Side-chain replacements in a minibinder against a MoaD/ThiS family protein

A phenylalanine on a β-strand, with a methionine nearby, forms the hydrophobic centre of this site on a MoaD/ThiS family protein from Verrucomicrobiales. The 91-residue starting minibinder covered it with its fourth and fifth helices. All structures and effects described here came from modelling, and none was checked by experiment.

Target: MPTIAFSKNIRTHVDVDRTAVAGKTVREALDSVLETQPKLGSYLLDDAGGVRKHVAIFINGESIRDREKLSDAVAESDEIFVMQALSGG

Starting binder: MVLKFLDKAEKYIDKLDEEEFKKPDKIYEEMIKIVKEDSEEEGDDEESVKLKKRYVRQMYQILLLNIEEGSDPKFAKENLKDFIEFLKRLQ

Each candidate was made from, and compared with, the baseline, meaning the best design up to that point. Replacements are always in the binder, and the residues they contact belong to the target.

1. In R54Y/L90H, the original Arg54 formed a salt bridge with target Glu62, while Leu90 lay against Asn60 and Glu79. The candidate was predicted to bind more weakly. Tyr54 still touched Glu62, and His90 hydrogen-bonded to Glu79 but left Asn60. The new bond may not have repaid the lost charge pairing.

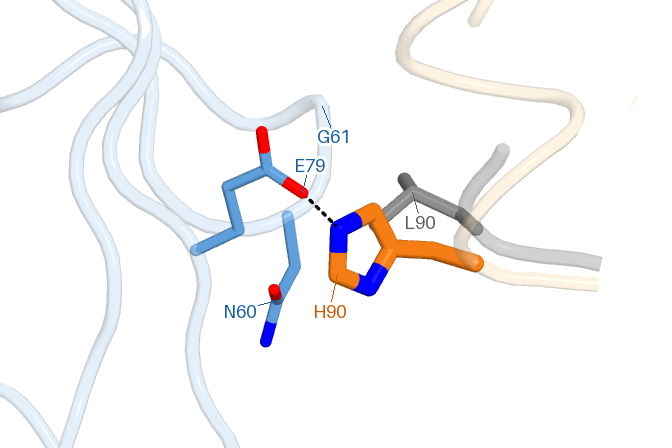
L90H, with the old side chain in gray, the new in orange, and target Asn60, Gly61 and Glu79 in blue. Dashes in these pictures mark polar contacts in a single prediction; some don't hold up in repeat predictions, and the text doesn't count them.

2. R54Q/F83W changed the same arginine along with Phe83, which rested on target Phe58, Gly61 and Met83. This was expected to reduce affinity. Gln54 offered Glu62 only a neutral hydrogen bond, and Trp83 reached Phe81 but lost Gly61 and Met83, suggesting that the larger ring fitted less well.

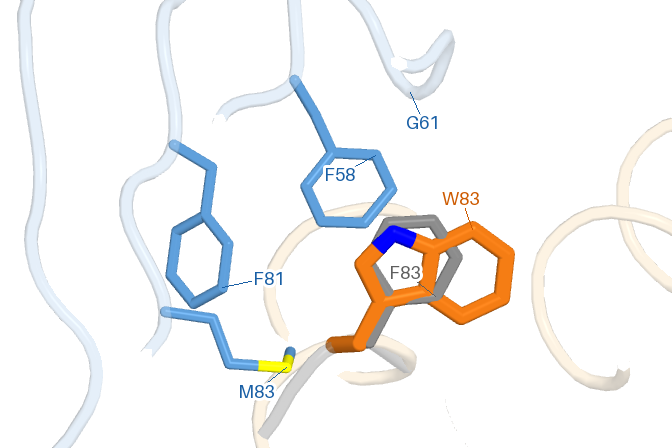
F83W beside target Phe58, Gly61, Phe81 and Met83.

3. D72P/E85Q replaced Asp72, a loop residue without a steady contact, and Glu85, which grazed target Lys8. The pair was predicted to be tolerated, with no clear gain, and the baseline stayed. Pro72 met Leu86 and Gln85 had no lasting partner, so both positions appeared peripheral.

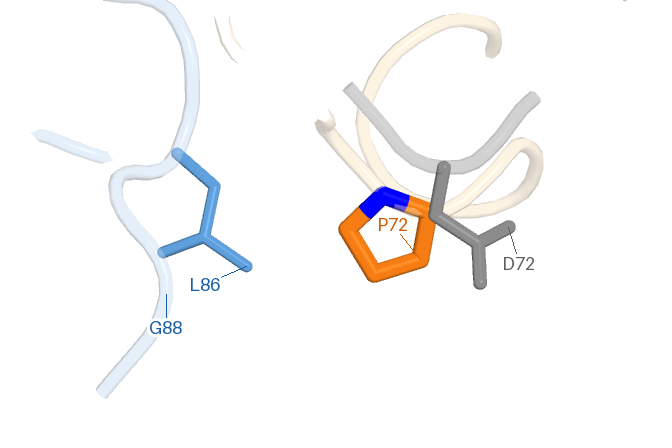
D72P near target Leu86 and Gly88.

4. N66F/D82E altered Asn66, which touched target Ala85, and Asp82, which lay against Ser7 and Lys8, bonding to the lysine's backbone and pairing with its charge. The candidate was predicted to boost binding and became the baseline. Phe66 covered Met83 as well as Ala85, while Glu82 kept the backbone bond and moved its salt bridge to Arg11. Added hydrophobic burial, the longer acid's reach, or both may have helped.

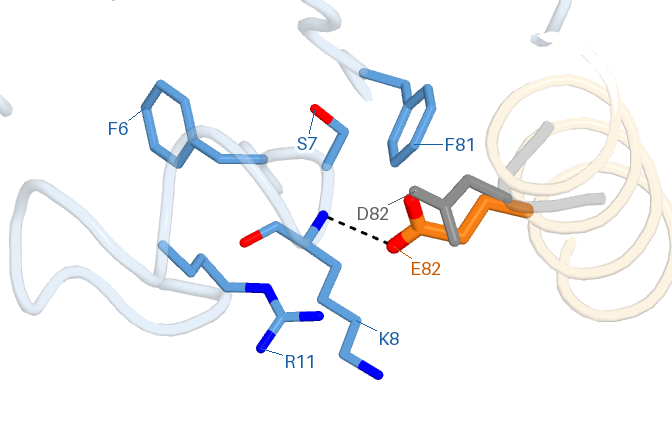
D82E among target Ser7, Lys8 and Arg11.

5. Before Y55P/E69D, Tyr55 only brushed target Asn60, and Glu69 lay on His54 and Ala85. The replacements were predicted to be severely damaging. Asp69 traded Ala85 for Leu86 and a backbone hydrogen bond with Ser87. Proline lacks the amide hydrogen a helix needs and may have distorted helix 4, where binder Gln58 lost its bond to the target Ser63 backbone.

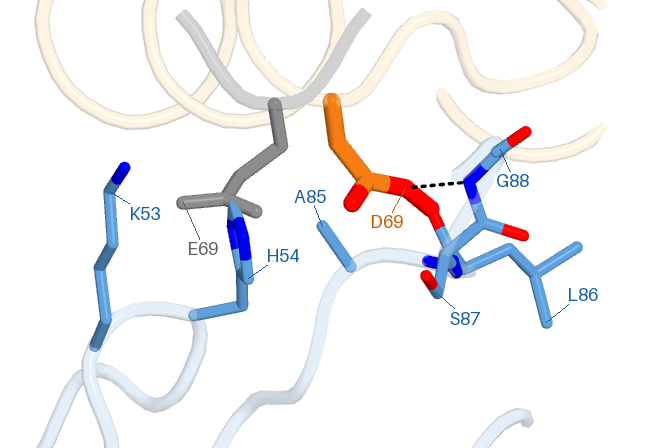
E69D with target His54, Ala85, Leu86 and Ser87.

6. Q58R/G70N involved Gln58, hydrogen-bonded to both the backbone and side chain of target Ser63, and Gly70, which skimmed Ser87. Predicted binding was diminished. Arg58 formed a salt bridge with Glu62 instead, and Asn70 found no steady partner. The charge pair was probably a poor substitute for two directed hydrogen bonds.

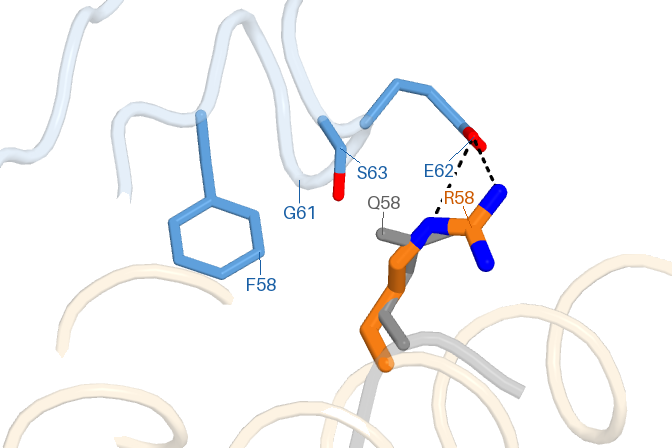
Q58R next to target Glu62 and Ser63.

7. L65N/F83W replaced Leu65, which sat on target Ala85, and Phe83, seated on Phe58, Gly61 and Met83. The candidate was predicted to bind far more weakly. The polar Asn65 hardly reached Ala85, and Trp83 again shifted toward Phe81, so hydrophobic packing seemed to suffer on both helices.

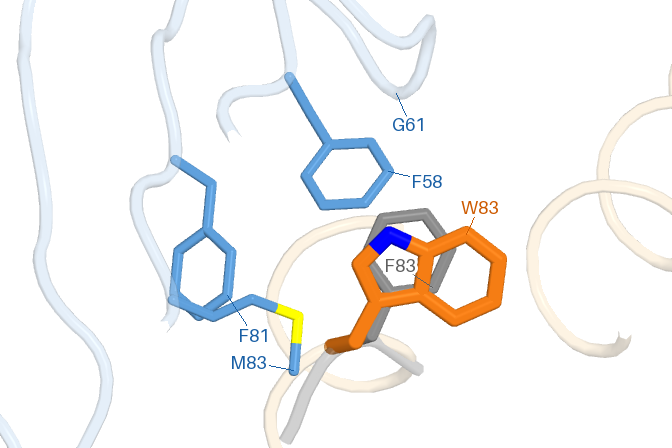
F83W with target Phe58, Gly61, Phe81 and Met83.

8. In Q61Y/E69F, the outgoing Gln61 had no steady contact, and Glu69 touched target His54 and Ala85. The pair was expected to enhance affinity and was carried forward on top of N66F/D82E. Tyr61 packed against Ala56, Phe58 and Ser63 and hydrogen-bonded to Arg67, while Phe69 added Lys53 to the earlier partners. Both rings plausibly buried more surface, although their contributions could not be separated. Binder Phe66 no longer reached target Met83.

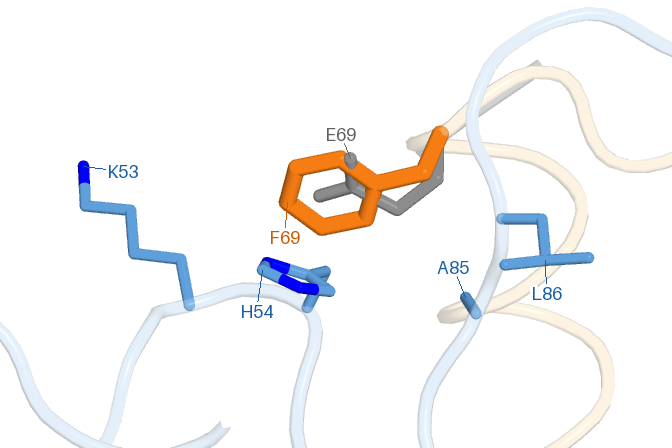
E69F against target Lys53, His54 and Ala85.

9. I62F/L65E changed Ile62, which contacted target Phe58 and Met83, and Leu65, which contacted His54 and Ala85. This was predicted to be highly damaging. No reliable binding arrangement emerged, so new contacts could not be assigned. Crowding by the ring or burial of a charge could have been responsible.

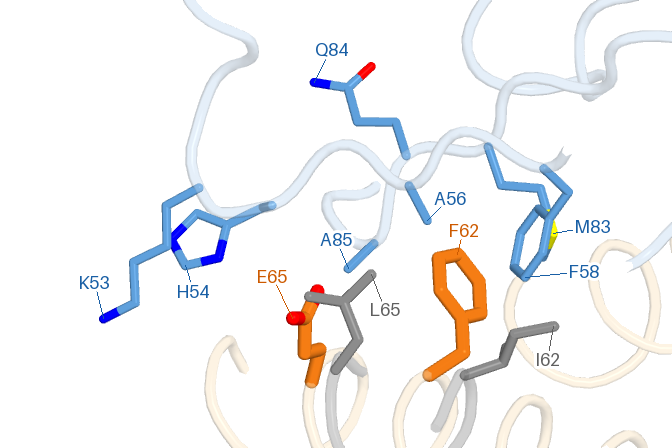
I62F/L65E with target His54, Phe58, Met83 and Ala85.

10. E82Q/F83L removed the acid paired with target Arg11 and the ring lying on Phe58, Gly61 and Met83. Predicted binding was sharply diminished. Gln82 kept the Lys8 backbone bond but not the salt bridge, and Leu83 fell short of Gly61, perhaps leaving the centre underfilled.

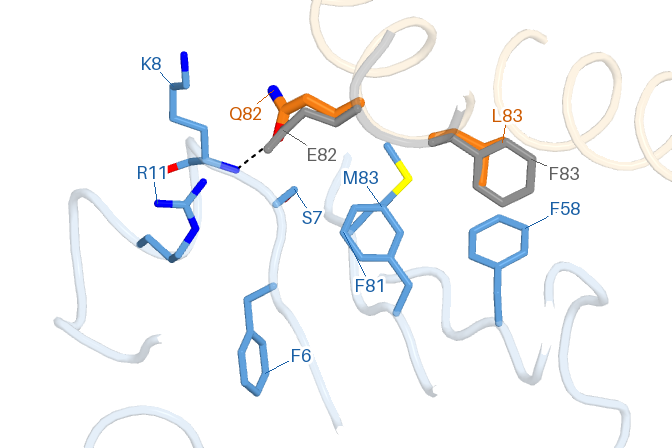
E82Q/F83L with target Lys8, Arg11, Phe58 and Met83.

11. F69R/F83M exchanged two rings, Phe69 on target Lys53, His54 and Ala85, and Phe83 at the centre of the site. The candidate was expected to reduce affinity. Arg69 left Lys53, hydrogen-bonded to His54 and extended to Leu86 and Ser87, while binder Met83 lost contact with target Met83. Flexible chains may have packed less effectively than flat rings.

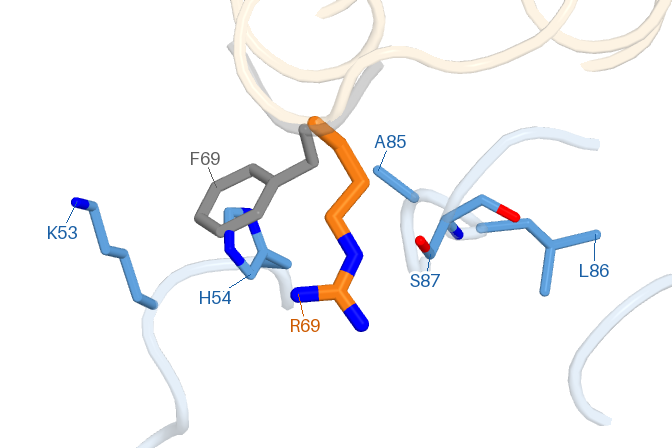
F69R with target Lys53, His54, Ala85, Leu86 and Ser87.

12. F66I/F83L replaced Phe66, on target Ala85, and Phe83, on Phe58, Gly61 and Met83. Much weaker binding was predicted. Ile66 retained Ala85, but Leu83 again missed Gly61, and binder residues 65, 69 and 82 each lost a contact. Hydrophobicity alone seemed insufficient without the matching shape.

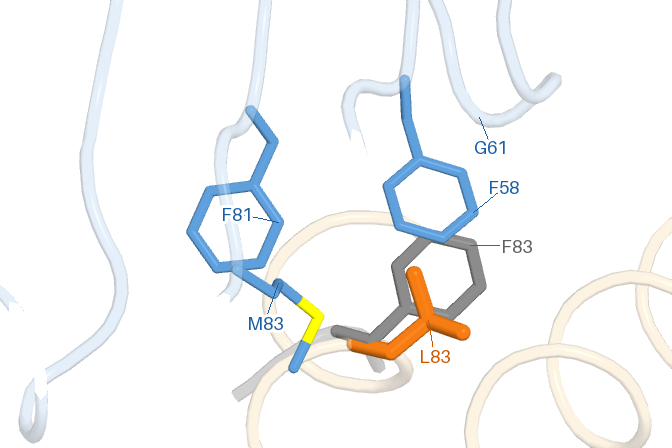
F83L beside target Phe58, Gly61 and Met83.

13. In N79Q/R89E, Asn79 had only glancing contacts with target Ser7, Asn9, Met83 and Gln84, and Arg89 sat near the like-charged Arg18. Predicted affinity was essentially unchanged, and neither replacement was kept. Gln79 packed on Met83 and Glu89 paired with Arg18, but losses elsewhere, including the bridge from binder Glu82 to target Arg11, may have offset these gains.

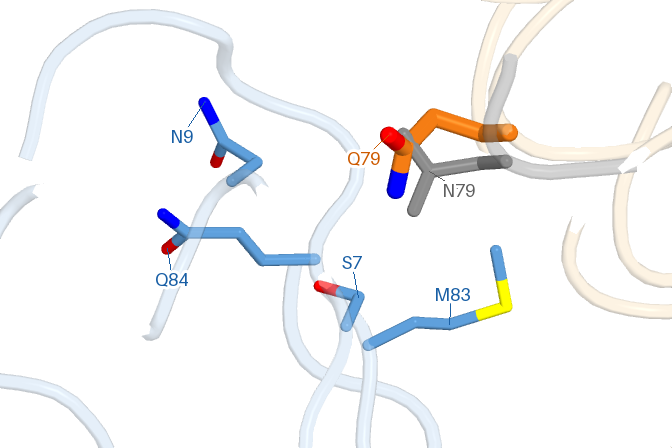
N79Q among target Ser7, Asn9, Met83 and Gln84.

14. E82A/F83Y altered Glu82, which engaged target Ser7, Lys8 and Arg11, together with the central Phe83. The pair was expected to reduce affinity greatly. Tyr83 preserved the ring's contacts and added a hydrogen bond to the Gly61 backbone, whereas Ala82 lost all three partners. The truncation was therefore the likelier cause, though it was not examined alone.

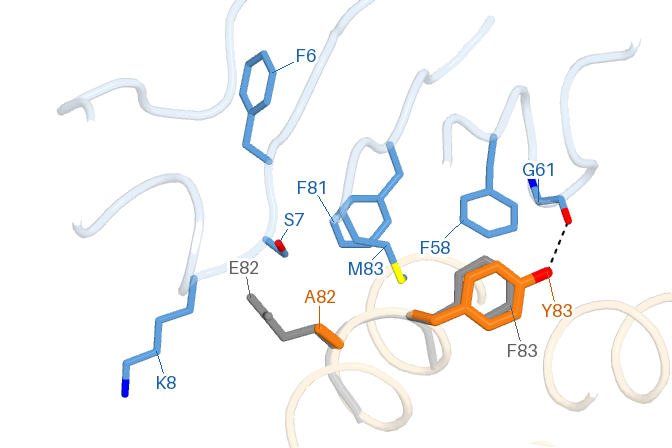
E82A/F83Y with target Ser7, Lys8, Phe58, Gly61 and Met83.

15. Q58K/F69Q replaced Gln58, doubly bonded to target Ser63, and Phe69, on Lys53, His54 and Ala85. The candidate was predicted to bind much more weakly. Lys58, like arginine earlier, gave up Ser63 for a salt bridge with Glu62. Gln69 hydrogen-bonded to His54 but left Lys53. The new polar links apparently did not cover these losses.

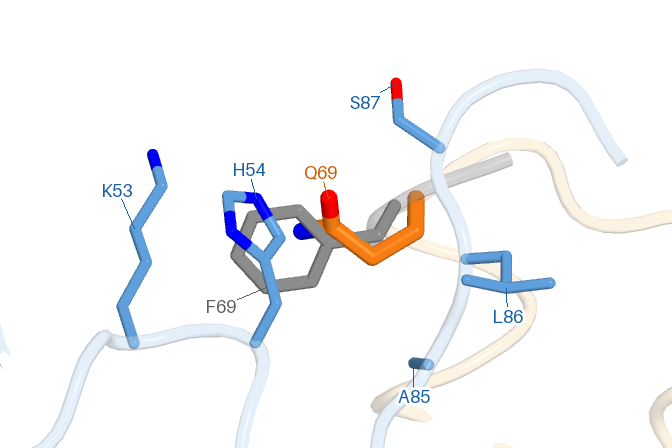
F69Q near target Lys53, His54 and Ala85.

16. Q58V/L90F changed the same glutamine and Leu90, which touched target Asn60 and Glu79. The combination was predicted to be strongly damaging. Val58 reached target Phe58 but could not hydrogen-bond to Ser63, a likely cost, and Phe90 retained only Asn60.

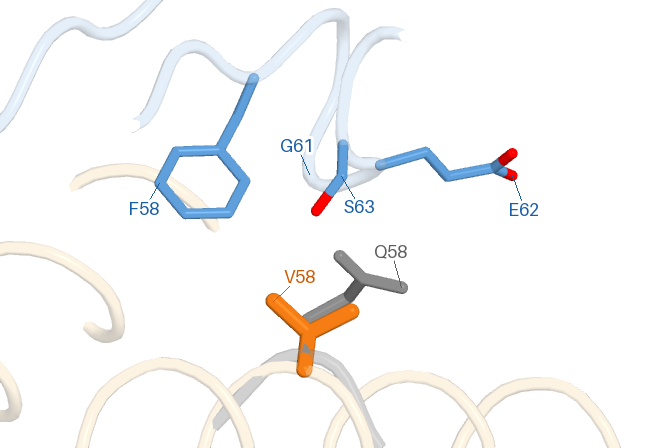
Q58V with target Phe58, Glu62 and Ser63.

17. S48T/D72S concerned Ser48 and Asp72, neither in steady contact with the target. Both together were predicted to be tolerated, without displacing the baseline. The new residues also stayed clear of the target, consistent with the neutral result.

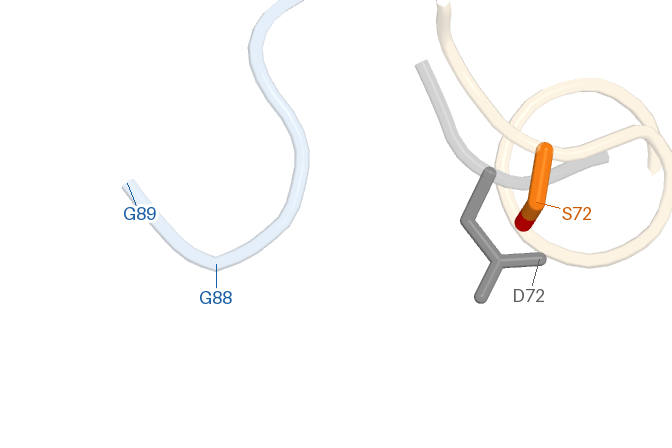
D72S near target Gly88 and Gly89.

18. Q58F/G70A replaced Gln58, the partner of target Glu62 and Ser63, and Gly70, which had no lasting contact in this baseline. A large drop in affinity was expected. Binder Phe58 spread over target Phe58, Gly61, Glu62 and Ser63, while Ala70 grazed Leu86 and Ser87. Broader packing apparently could not replace the hydrogen bonds, although losing the loop glycine may also have mattered.

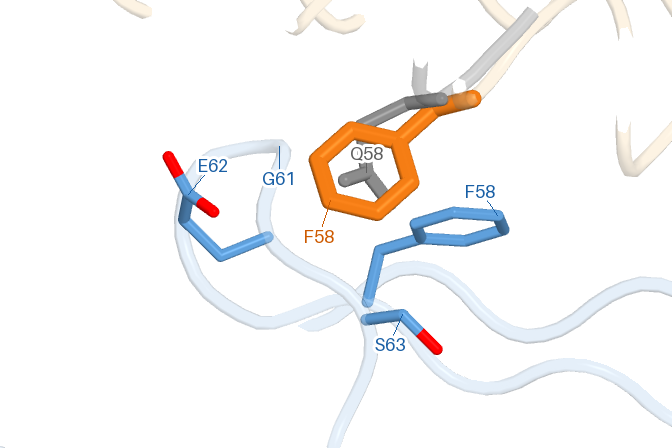
Q58F against target Phe58, Gly61, Glu62 and Ser63.

19. F69Q/F83K removed the rings lying on target Lys53, His54 and Ala85 and on Phe58, Gly61 and Met83. It was predicted to diminish binding drastically. The binder could not be placed with confidence, plausibly because two packing groups were gone and a charge now faced the hydrophobic centre.

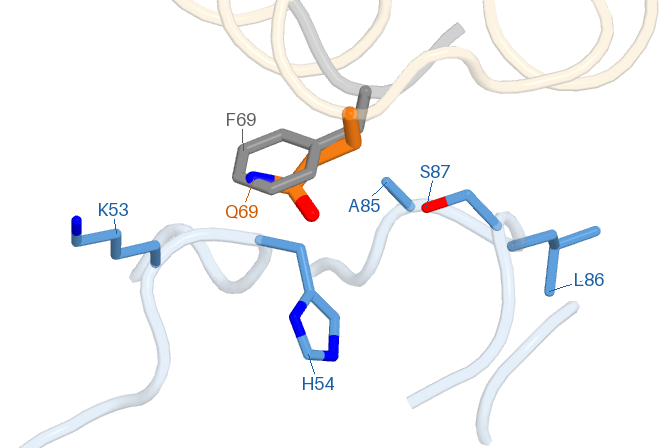
F69Q with target Lys53, His54 and Ala85.

The best design was candidate 8, carrying Q61Y/N66F/E69F/D82E. It was predicted to bind far more tightly than the starting binder, with a confidently modelled interface.

Final binder: MVLKFLDKAEKYIDKLDEEEFKKPDKIYEEMIKIVKEDSEEEGDDEESVKLKKRYVRQMYYILLLFIEFGSDPKFAKENLKEFIEFLKRLQ

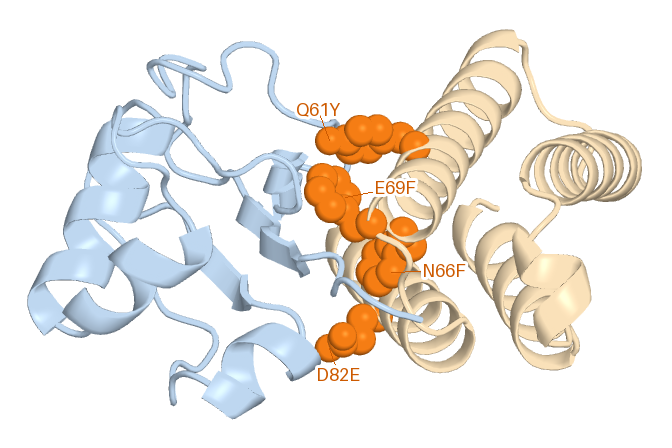
The final complex, with the target in pale blue, the binder in pale orange and the side chains that differ from the start as orange spheres.

Although paired replacements left individual contributions uncertain, the predictions favored a hydrophobic, largely aromatic face with precise polar contacts around it. Binder Ile62 and Phe83 covered target Phe58 and Met83, with Tyr61 joining them on Phe58 and bonding to Arg67. Binder Leu65, Phe66 and Phe69 enclosed target Ala85, while Phe86 and Leu90 covered the area around Asn60 and Glu79. The favored polar residues were glutamine at 58 for target Ser63, arginine at 54 for Glu62, and an acid at 82 for Lys8 and Arg11.

The predictions disfavored every candidate that replaced binder Gln58 or Phe83, neutralized position 54 or 82, made Leu65 or Phe69 polar, or put proline within helix 4. An added salt bridge or a wider contact area was not enough in itself when existing hydrogen bonds or packing were given up.